User: A methionine sits in a short helix at the target site, with a nanobody modelled against it. The target is a PTS EIIB type-2 domain-containing protein from Candidatus Cryosericum terrychapinii.

Target sequence: MGHQYLIYVACGNAAASASLVGSRLSELLKAEKIETRVETMRVVEVAGHVATKRPALVVITAGSVFSREGLPGDLPVMSGLPLMTMVGVGDFIKKVKEALHLGA

Starting nanobody: QVQLVESGGGLVQAGGSLRLSCAASESISSFDIVGWFRQAPGPEREFVATINTRNGGTYYRNSVKGRFTISRDNAKNTVYLQMNNMKPEDTAVYYCAAIRIINPARGEAEDYWGQGTQVTVSS

The two are predicted to dock like this:
Amino acid sequence: MGHQYLIYVACGNAAASASLVGSRLSELLKAEKIETRVETMRVVEVAGHVATKRPALVVITAGSVFSREGLPGDLPVMSGLPLMTMVGVGDFIKKVKEALHLGA
Amino acid sequence: QVQLVESGGGLVQAGGSLRLSCAASESISSFDIVGWFRQAPGPEREFVATINTRNGGTYYRNSVKGRFTISRDNAKNTVYLQMNNMKPEDTAVYYCAAIRIINPARGEAEDYWGQGTQVTVSS
Repeated sequence: MGHQYLIYVACGNAAASASLVGSRLSELLKAEKIETRVETMRVVEVAGHVATKRPALVVITAGSVFSREGLPGDLPVMSGLPLMTMVGVGDFIKKVKEALHLGA
Repeated sequence: QVQLVESGGGLVQAGGSLRLSCAASESISSFDIVGWFRQAPGPEREFVATINTRNGGTYYRNSVKGRFTISRDNAKNTVYLQMNNMKPEDTAVYYCAAIRIINPARGEAEDYWGQGTQVTVSS
């Protein structure tokens, strides 16, 4: 049973940040043998996409404009900052695994 | 207004080398991340290499590690991408980009893009 985890990466007006974070997330998780489908979008699109197909995780690069209004309370949301700077990547990936229920 | 201008693109044979330059209208240190992205026909724009300007760390897409080197010259406000042992799959429009982190606690950032420079690797 091979799971492919759906992850949304959402930006404000900064498309480069979502592209960078999404690409790095996919590569880092693949190195951990975790298959993902990463979809990039704008923060205003997140609620609509979640309503259509709920992801396992949302990663944001525009926290000041992101709103959880209309989202399930148990949907994990994380800052993408560590994958922009490449500082704190180990702790970030550990938290991603916890959100995907892969680490104990 | 931030401006990034790429140069150095062109046609190269497989196995060859090119060096891209990105001239910035401000100090490279005014950005938190600078780097190169590329877009081939069909796929989305993907990162190639970045520099964290605060700690000097360099990071590469797996498919270019060992072949490409990112560097900067702060005195010239310029970022470089040295591309060696080029392959046809490196064919793309290459974009210089810079990211300024506005609010670290909230992960908020702004980004800036150049106009792109075409790189074509003939087989």

What surrounds that methionine?

Expert: Target Met84 neighbours Leu81, Thr85 and Met86. The site also includes a helix carrying Ala15, Ala16, Leu20, Arg24 and Glu27, and a loop from Thr61 to Ser64. Numbering is sequential along each chain, rather than by an antibody scheme. All structures and outcomes here are computed predictions, untested by experiment.

User: What does p.Gly107Ala do in the binder's CDR3?

Expert: It is predicted to be helpful, and this design becomes the parent sequence. Glycine only grazes the target, around Thr61 to Gly63, Ser79, Leu81 and Met84. Alanine is similarly light in its contact with Gly12, Ile60, Ala62, Gly63 and Val65. The contacts don't explain the gain, though replacing flexible glycine may steady the loop.

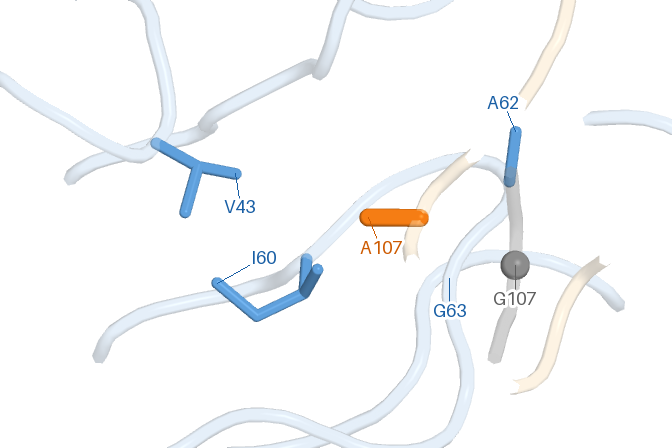
The mutation p.Gly107Ala near target Ile60, Ala62 and Gly63, with the old binder overlaid on the new pose, the old residue gray, the new one orange and target residues blue. Here and below, any dashes link polar atoms that lie close in one sampled model; the text goes by what most predictions agree on, which may be fewer bonds.

User: What about p.Val34Ile in CDR1?

Expert: This mutation is predicted to be harmless but brings no gain, so the parent sequence stays. Neither valine nor the slightly larger isoleucine makes steady contact with the target.

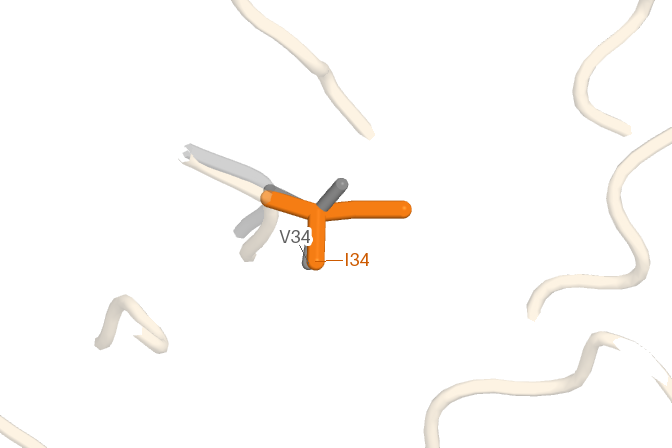
The mutation p.Val34Ile, with no target residue close enough to draw.

User: And p.Ala109Thr in CDR3?

Expert: The predicted effect is neutral, and it is not kept. Alanine brushes target Asn13, Ala14 and Ala62, whereas threonine hydrogen-bonds to Ser17 and rests against Met84. Binder Phe37 reaches target Ser19, while binder Asp111 gains bonds to Ser17 but loses its bond to the Ala15 backbone. The gains and the loss may cancel.

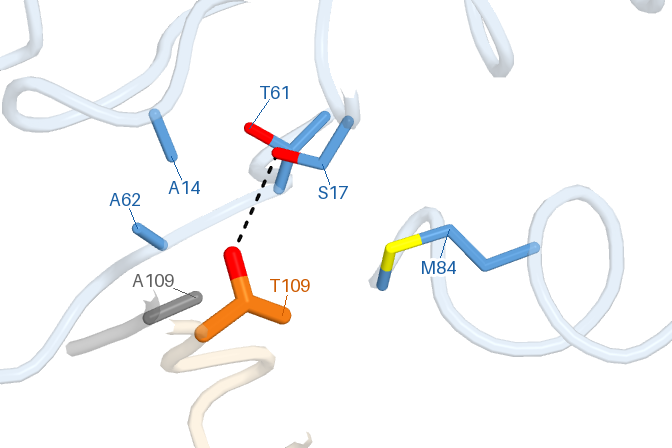
The mutation p.Ala109Thr with target Ala14, Ser17, Ala62 and Met84.

User: How does p.Asp111His fare, also in CDR3?

Expert: It is predicted to be harmful, so aspartate stays. Asp111 lies against target Ala14 and Ala16 and hydrogen-bonds to the backbone of Ala15 and Ala16. Histidine retains only the Ala14 contact, and binder Thr50 and Ile99 lose touch with target Leu20 and Ala16, respectively. A helix's first turn exposes backbone NH groups, which probably suit a small carboxylate better than a ring.

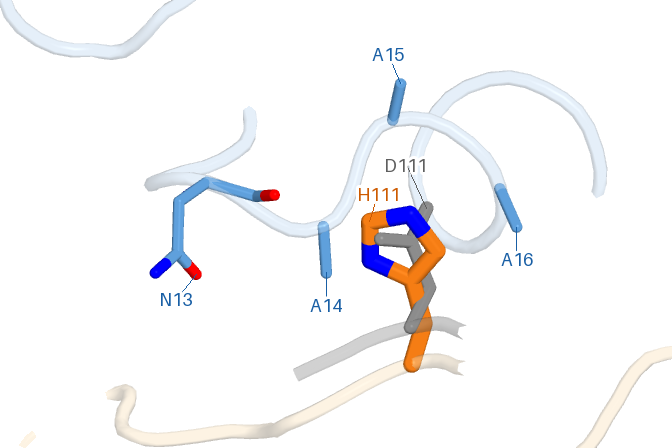
The mutation p.Asp111His beside target Asn13 to Ala16.

User: What happens with p.Ile33Leu in CDR1?

Expert: The prediction is that it is harmful, and Ile33 is retained. Both isomers sit against target Met84, so the contacts offer no explanation. Isoleucine branches closer to the backbone and may simply fit better.

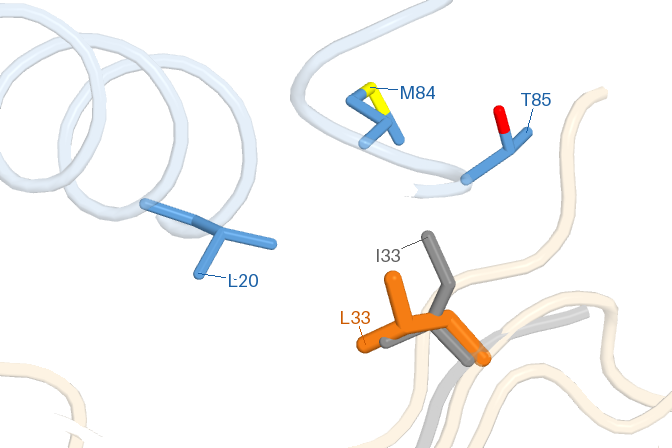
The mutation p.Ile33Leu with target Leu20, Met84 and Thr85.

User: And p.Asn52Gln in CDR2?

Expert: This design is set aside, as the mutation is predicted to be harmful. Asparagine hydrogen-bonds to the backbone of target Thr85, and glutamine reaches the Met84 backbone as well. Binder Ile33, Phe37 and Ala107 gain contacts, but Thr50 loses target Leu20. The longer amide may make its bonds at the expense of the surrounding fit.

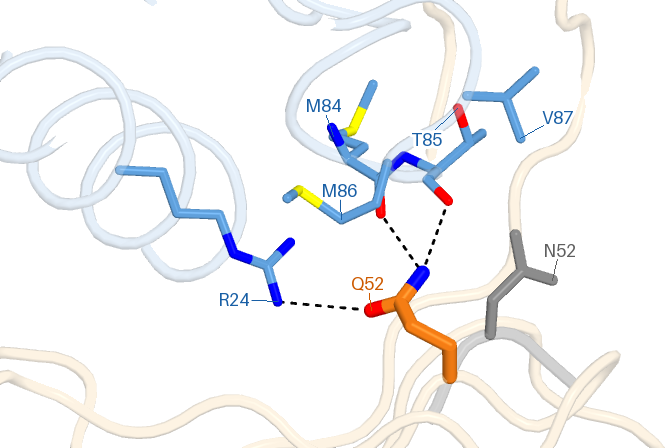
The mutation p.Asn52Gln with target Arg24 and Met84 to Val87.

User: What does p.Asp111Tyr do?

Expert: It is predicted to be very harmful and is dropped. Tyrosine spreads over target Ala14, Ala16, Ser17 and Met84 but lacks aspartate's backbone hydrogen bonds. Binder Ile33 and Arg106 gain contacts, while Thr50 and Ile99 lose the same ones as with histidine, and Asn62 loses its bond to target Glu27. Extra surface apparently cannot replace the bonds at the helix tip.

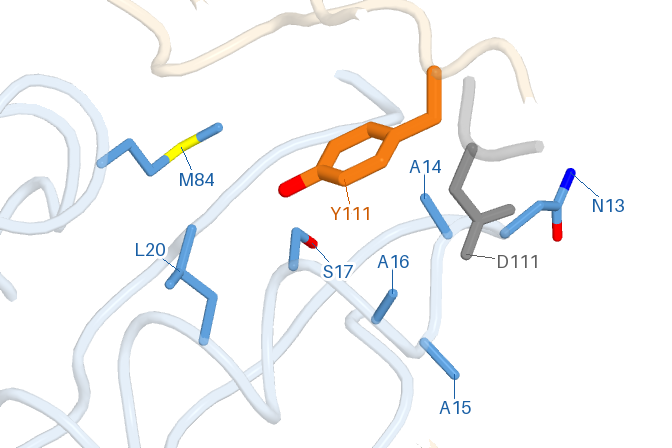
The mutation p.Asp111Tyr with target Ala14 to Ser17, Leu20 and Met84.

User: How about p.Ile99Leu in CDR3?

Expert: Leucine is predicted to be helpful, and it joins Ala107 in the parent sequence. Isoleucine touches target Ala16, Ser17 and Met84. Leucine keeps Ala16 and Ser17 but leaves Met84, while binder Ala107 settles against target Leu81. Moving the branch outward may let CDR3 seat better with the same hydrophobic bulk.

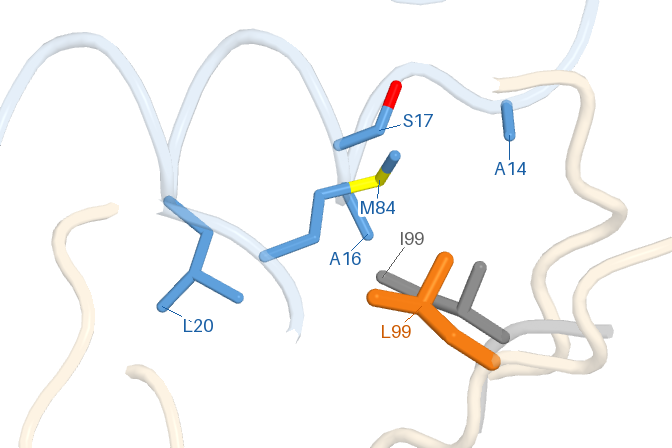
The mutation p.Ile99Leu with target Ala16, Ser17, Leu20 and Met84.

User: What comes of p.Thr50Ile in CDR2?

Expert: A very harmful effect is predicted, so threonine stays. Thr50 both nestles against target Leu20 and hydrogen-bonds to Arg24. Isoleucine keeps Leu20 and adds Met86, but has no hydroxyl for the arginine, and binder Ala107 loses target Leu81. The position seems to need a compact side chain that is partly polar.

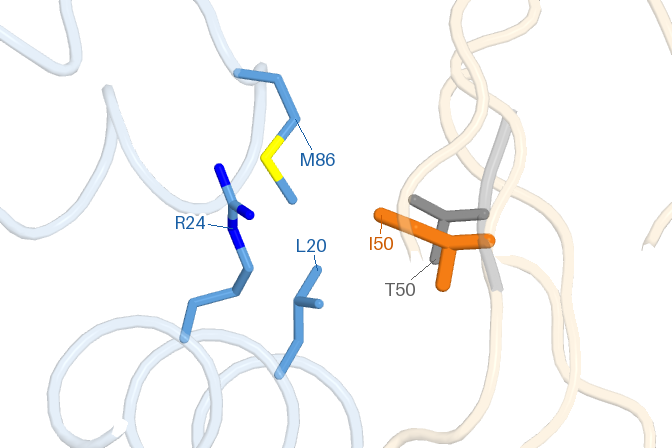
The mutation p.Thr50Ile with target Leu20, Arg24 and Met86.

User: And p.Tyr59Arg, also in CDR2?

Expert: This one is predicted to be strongly harmful and is not kept. Both side chains lie against target Met86, so the contacts alone don't account for it. An aromatic ring may cover methionine better, and a positive charge may be unwelcome near target Arg24.

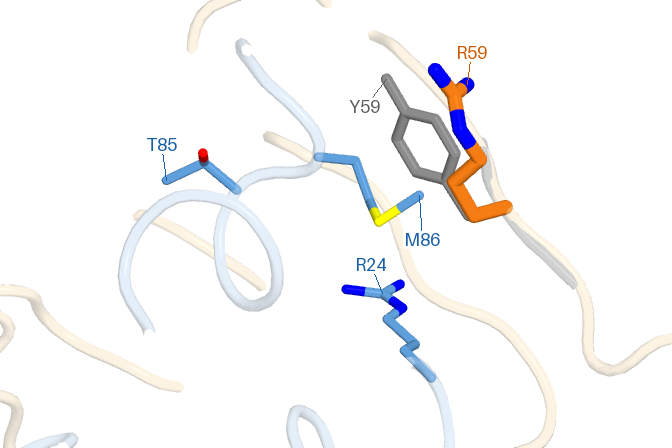
The mutation p.Tyr59Arg with target Arg24, Thr85 and Met86.

User: What is the effect of p.Asn52Phe?

Expert: The mutation is predicted to be very harmful, leaving the parent sequence unchanged. Phenylalanine trades the hydrogen bond to the target's Thr85 backbone for packing against Thr85 and Val87. Binder Arg106 also loses its hold on target Gly63 and Ser64, suggesting that the bulky ring disturbs the fit well beyond CDR2.

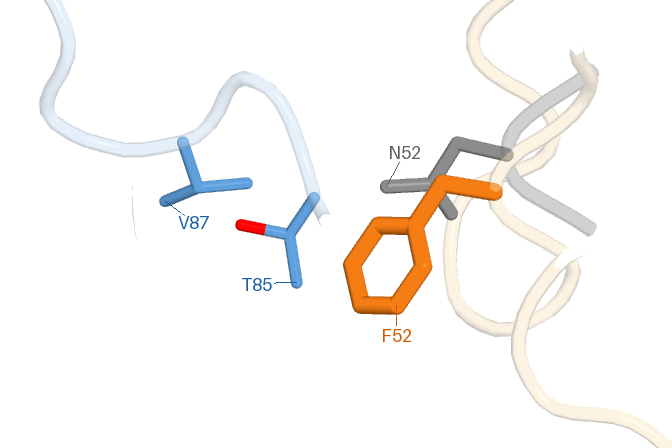
The mutation p.Asn52Phe with target Thr85 and Val87.

User: What about p.Arg106Asn in CDR3?

Expert: It is predicted to be harmless, with no advantage, so arginine remains. Either residue makes a backbone-to-backbone hydrogen bond with target Gly63 and sits against Gly63 and Ser64. The main chain probably matters more here than the charge.

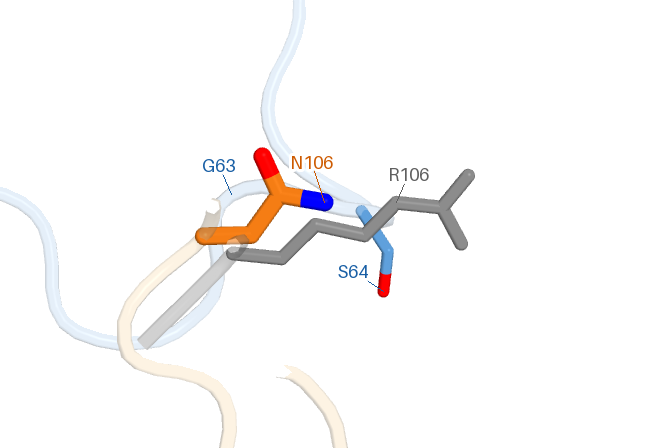
The mutation p.Arg106Asn with target Gly63 and Ser64.

User: And p.Ala107Leu?

Expert: Leucine here is predicted to be harmful, and alanine stays. Ala107 now rests against target Thr61 and Leu81. Leucine contacts Ile60, Thr61 and Ser79 and forms a backbone bond with Gly63, but gives up Leu81. Binder Ile101 gains target Met84, while Arg106 loses its packing against Gly63. A methyl group may be about as much as fits without rearranging the loop.

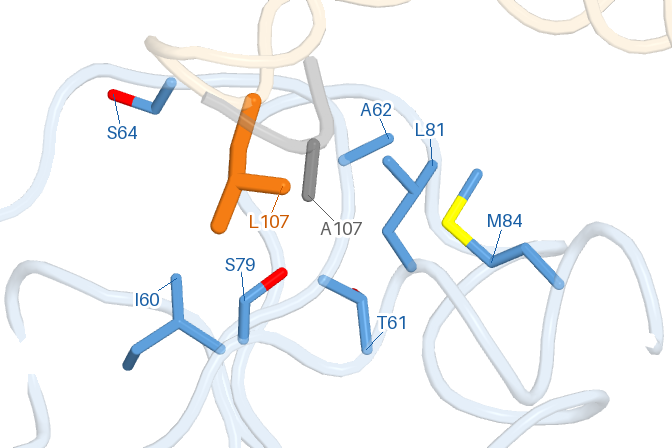
The mutation p.Ala107Leu with target Ile60, Thr61, Ser79 and Leu81.

User: How does p.Thr50Gln turn out?

Expert: It is predicted to be severely harmful and is discarded. Glutamine keeps a hydrogen bond to target Arg24 and adds one to the Met84 backbone, but loses Leu20, and the binder shifts. Despite new contacts elsewhere, binder Ile33 leaves target Met84, Arg45 loses its backbone bond to Ser19, and Phe47 leaves Ser23. Bonding to Arg24 seems insufficient without threonine's compact shape.

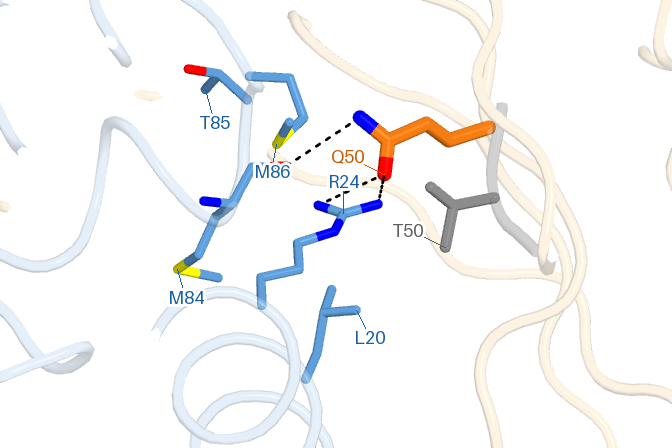
The mutation p.Thr50Gln with target Leu20, Arg24 and Met84.

User: What does p.Glu108Asp do in CDR3?

Expert: This mutation is predicted to be helpful and enters the parent sequence. Glutamate hydrogen-bonds to target Ser64. Aspartate keeps that bond, adds bonds to the backbone of Gly63 and Ser64, and tucks against Ala62 and Ser64. Binder Ile101 also gains contact with target Leu81. The shorter side chain probably holds the same charge at a better distance from the loop.

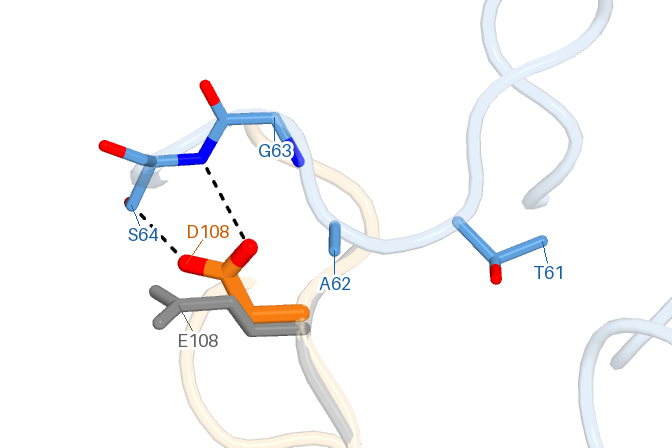
The mutation p.Glu108Asp beside target Thr61 to Ser64.

User: With Asp108 in place, what does p.Thr50Gln do?

Expert: Again the prediction is very harmful, and Thr50 stays. This time glutamine loses both target Leu20 and Arg24, bonding only to the Met84 backbone. The binder shifts, and although Leu99 and Ala107 gain contacts, Ile33, Arg45 and Phe47 suffer the same losses as before. The repeat suggests a poor fit at position 50 itself.

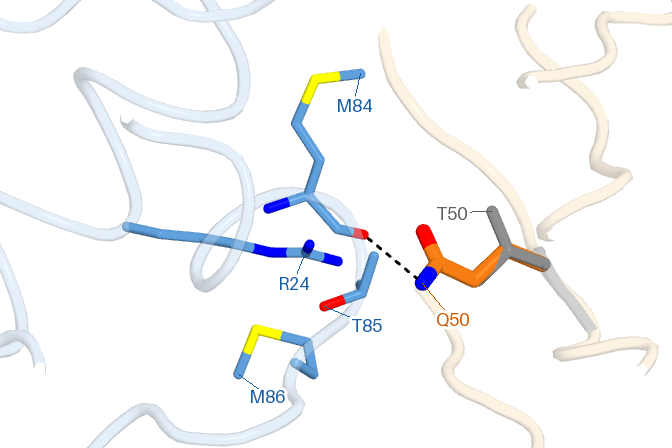
The mutation p.Thr50Gln with target Arg24, Met84, Thr85 and Met86, the old binder overlaid on the new pose.

User: And p.Asn52Ser?

Expert: Serine is predicted to be harmful, so it is not adopted. It only skims target Thr85, without asparagine's bond to that backbone. Binder Phe37 and Thr50 also lose target Ala16 and Leu20, respectively. With serine apparently too short and glutamine too long, reach seems to matter as well as polarity.

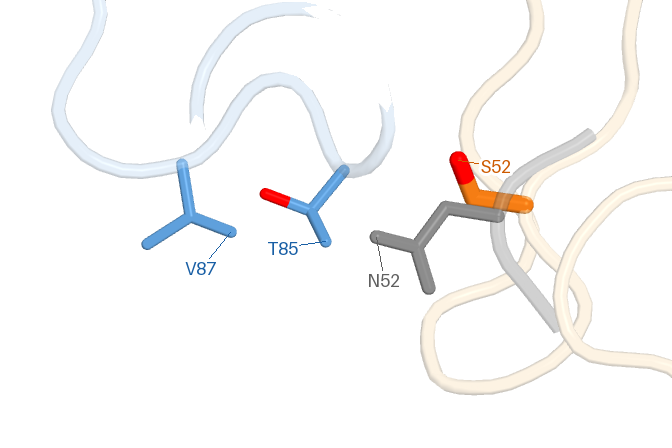
The mutation p.Asn52Ser with target Thr85 and Val87.

User: What happens with p.Leu99Pro?

Expert: It is predicted to be very harmful, and leucine stays. Leu99 lies against target Ala16 and Ser17, but the proline design yields no reliable binding pose, so its contacts cannot be read. Proline restricts the backbone and lacks an amide hydrogen, which may distort the base of CDR3.

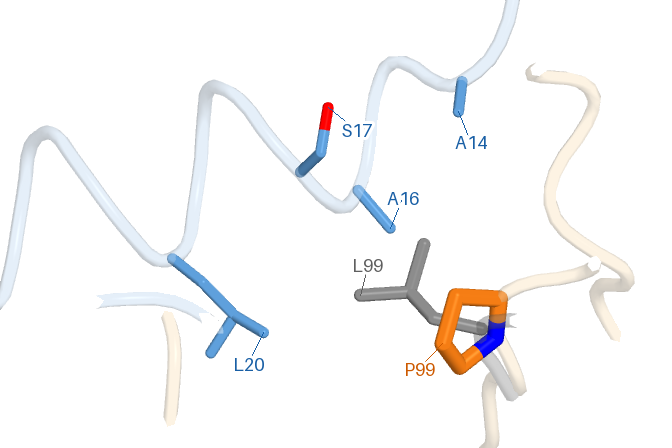
The mutation p.Leu99Pro overlaid on the parent sequence's pose, with target Ala14, Ala16, Ser17 and Leu20.

User: How does p.Asp111Lys fare?

Expert: The design is dropped, since lysine is predicted to be strongly harmful. It touches only target Ala14 and loses aspartate's bonds to the Ala15 and Ala16 backbone. Binder Thr50 leaves target Leu20, and Leu99 leaves Ala16 and Ser17. Like histidine and tyrosine, lysine seems unable to cap the helix, and its charge opposes the partial positive charge there.

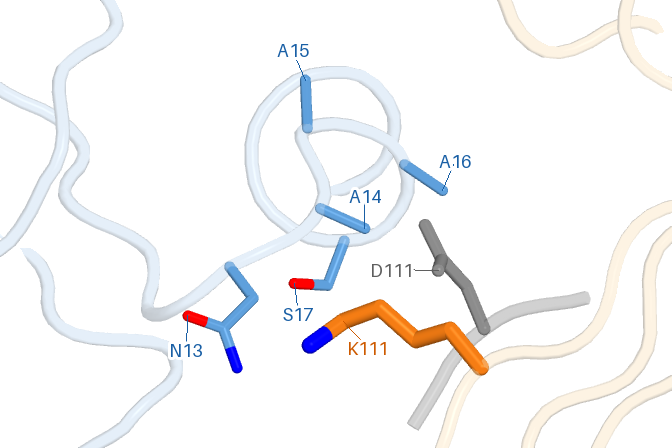
The mutation p.Asp111Lys beside target Asn13 to Ser17.

User: Which design is best overall?

Expert: The one combining p.Gly107Ala, p.Ile99Leu and p.Glu108Asp, all in CDR3. It is predicted to be far better than the start, with a confidently modelled interface.

Its sequence is: QVQLVESGGGLVQAGGSLRLSCAASESISSFDIVGWFRQAPGPEREFVATINTRNGGTYYRNSVKGRFTISRDNAKNTVYLQMNNMKPEDTAVYYCAALRIINPARADAEDYWGQGTQVTVSS

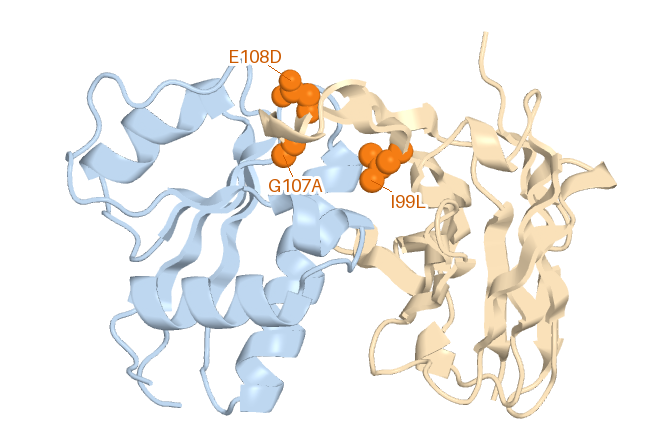
The whole final complex, with the target pale blue, the binder pale orange and the side chains that differ from the start as orange spheres.

User: What does this target want from a binder?

Expert: The predictions favor short polar side chains that meet exposed target backbone: binder Asp111 at Ala15 and Ala16, Asp108 at Gly63 and Ser64, and Asn52 at Thr85. Binder Thr50 suits the spot where the target's hydrophobic Leu20 meets its charged Arg24.

Around these, they favor closely fitted packing, with binder Ile33 on target Met84, Tyr59 on Met86, Leu99 on Ala16 and Ser17, and a small Ala107 on Thr61 and Leu81. Binder Ile101 also meets Leu81, and framework Phe37, Arg45, Phe47, Asn62 and Trp113 line the target helix from Ala16 to Glu27, though none of these is varied. Binder positions 34, 106 and 109 tolerate the substitutions tried.

The predictions disfavor rings or positive charge at binder position 111, larger side chains at 50 and 107, a change of length at 52, leucine at 33, arginine at 59 and proline at 99. Added contacts tend not to pay when they displace the existing hydrogen bonds and packing.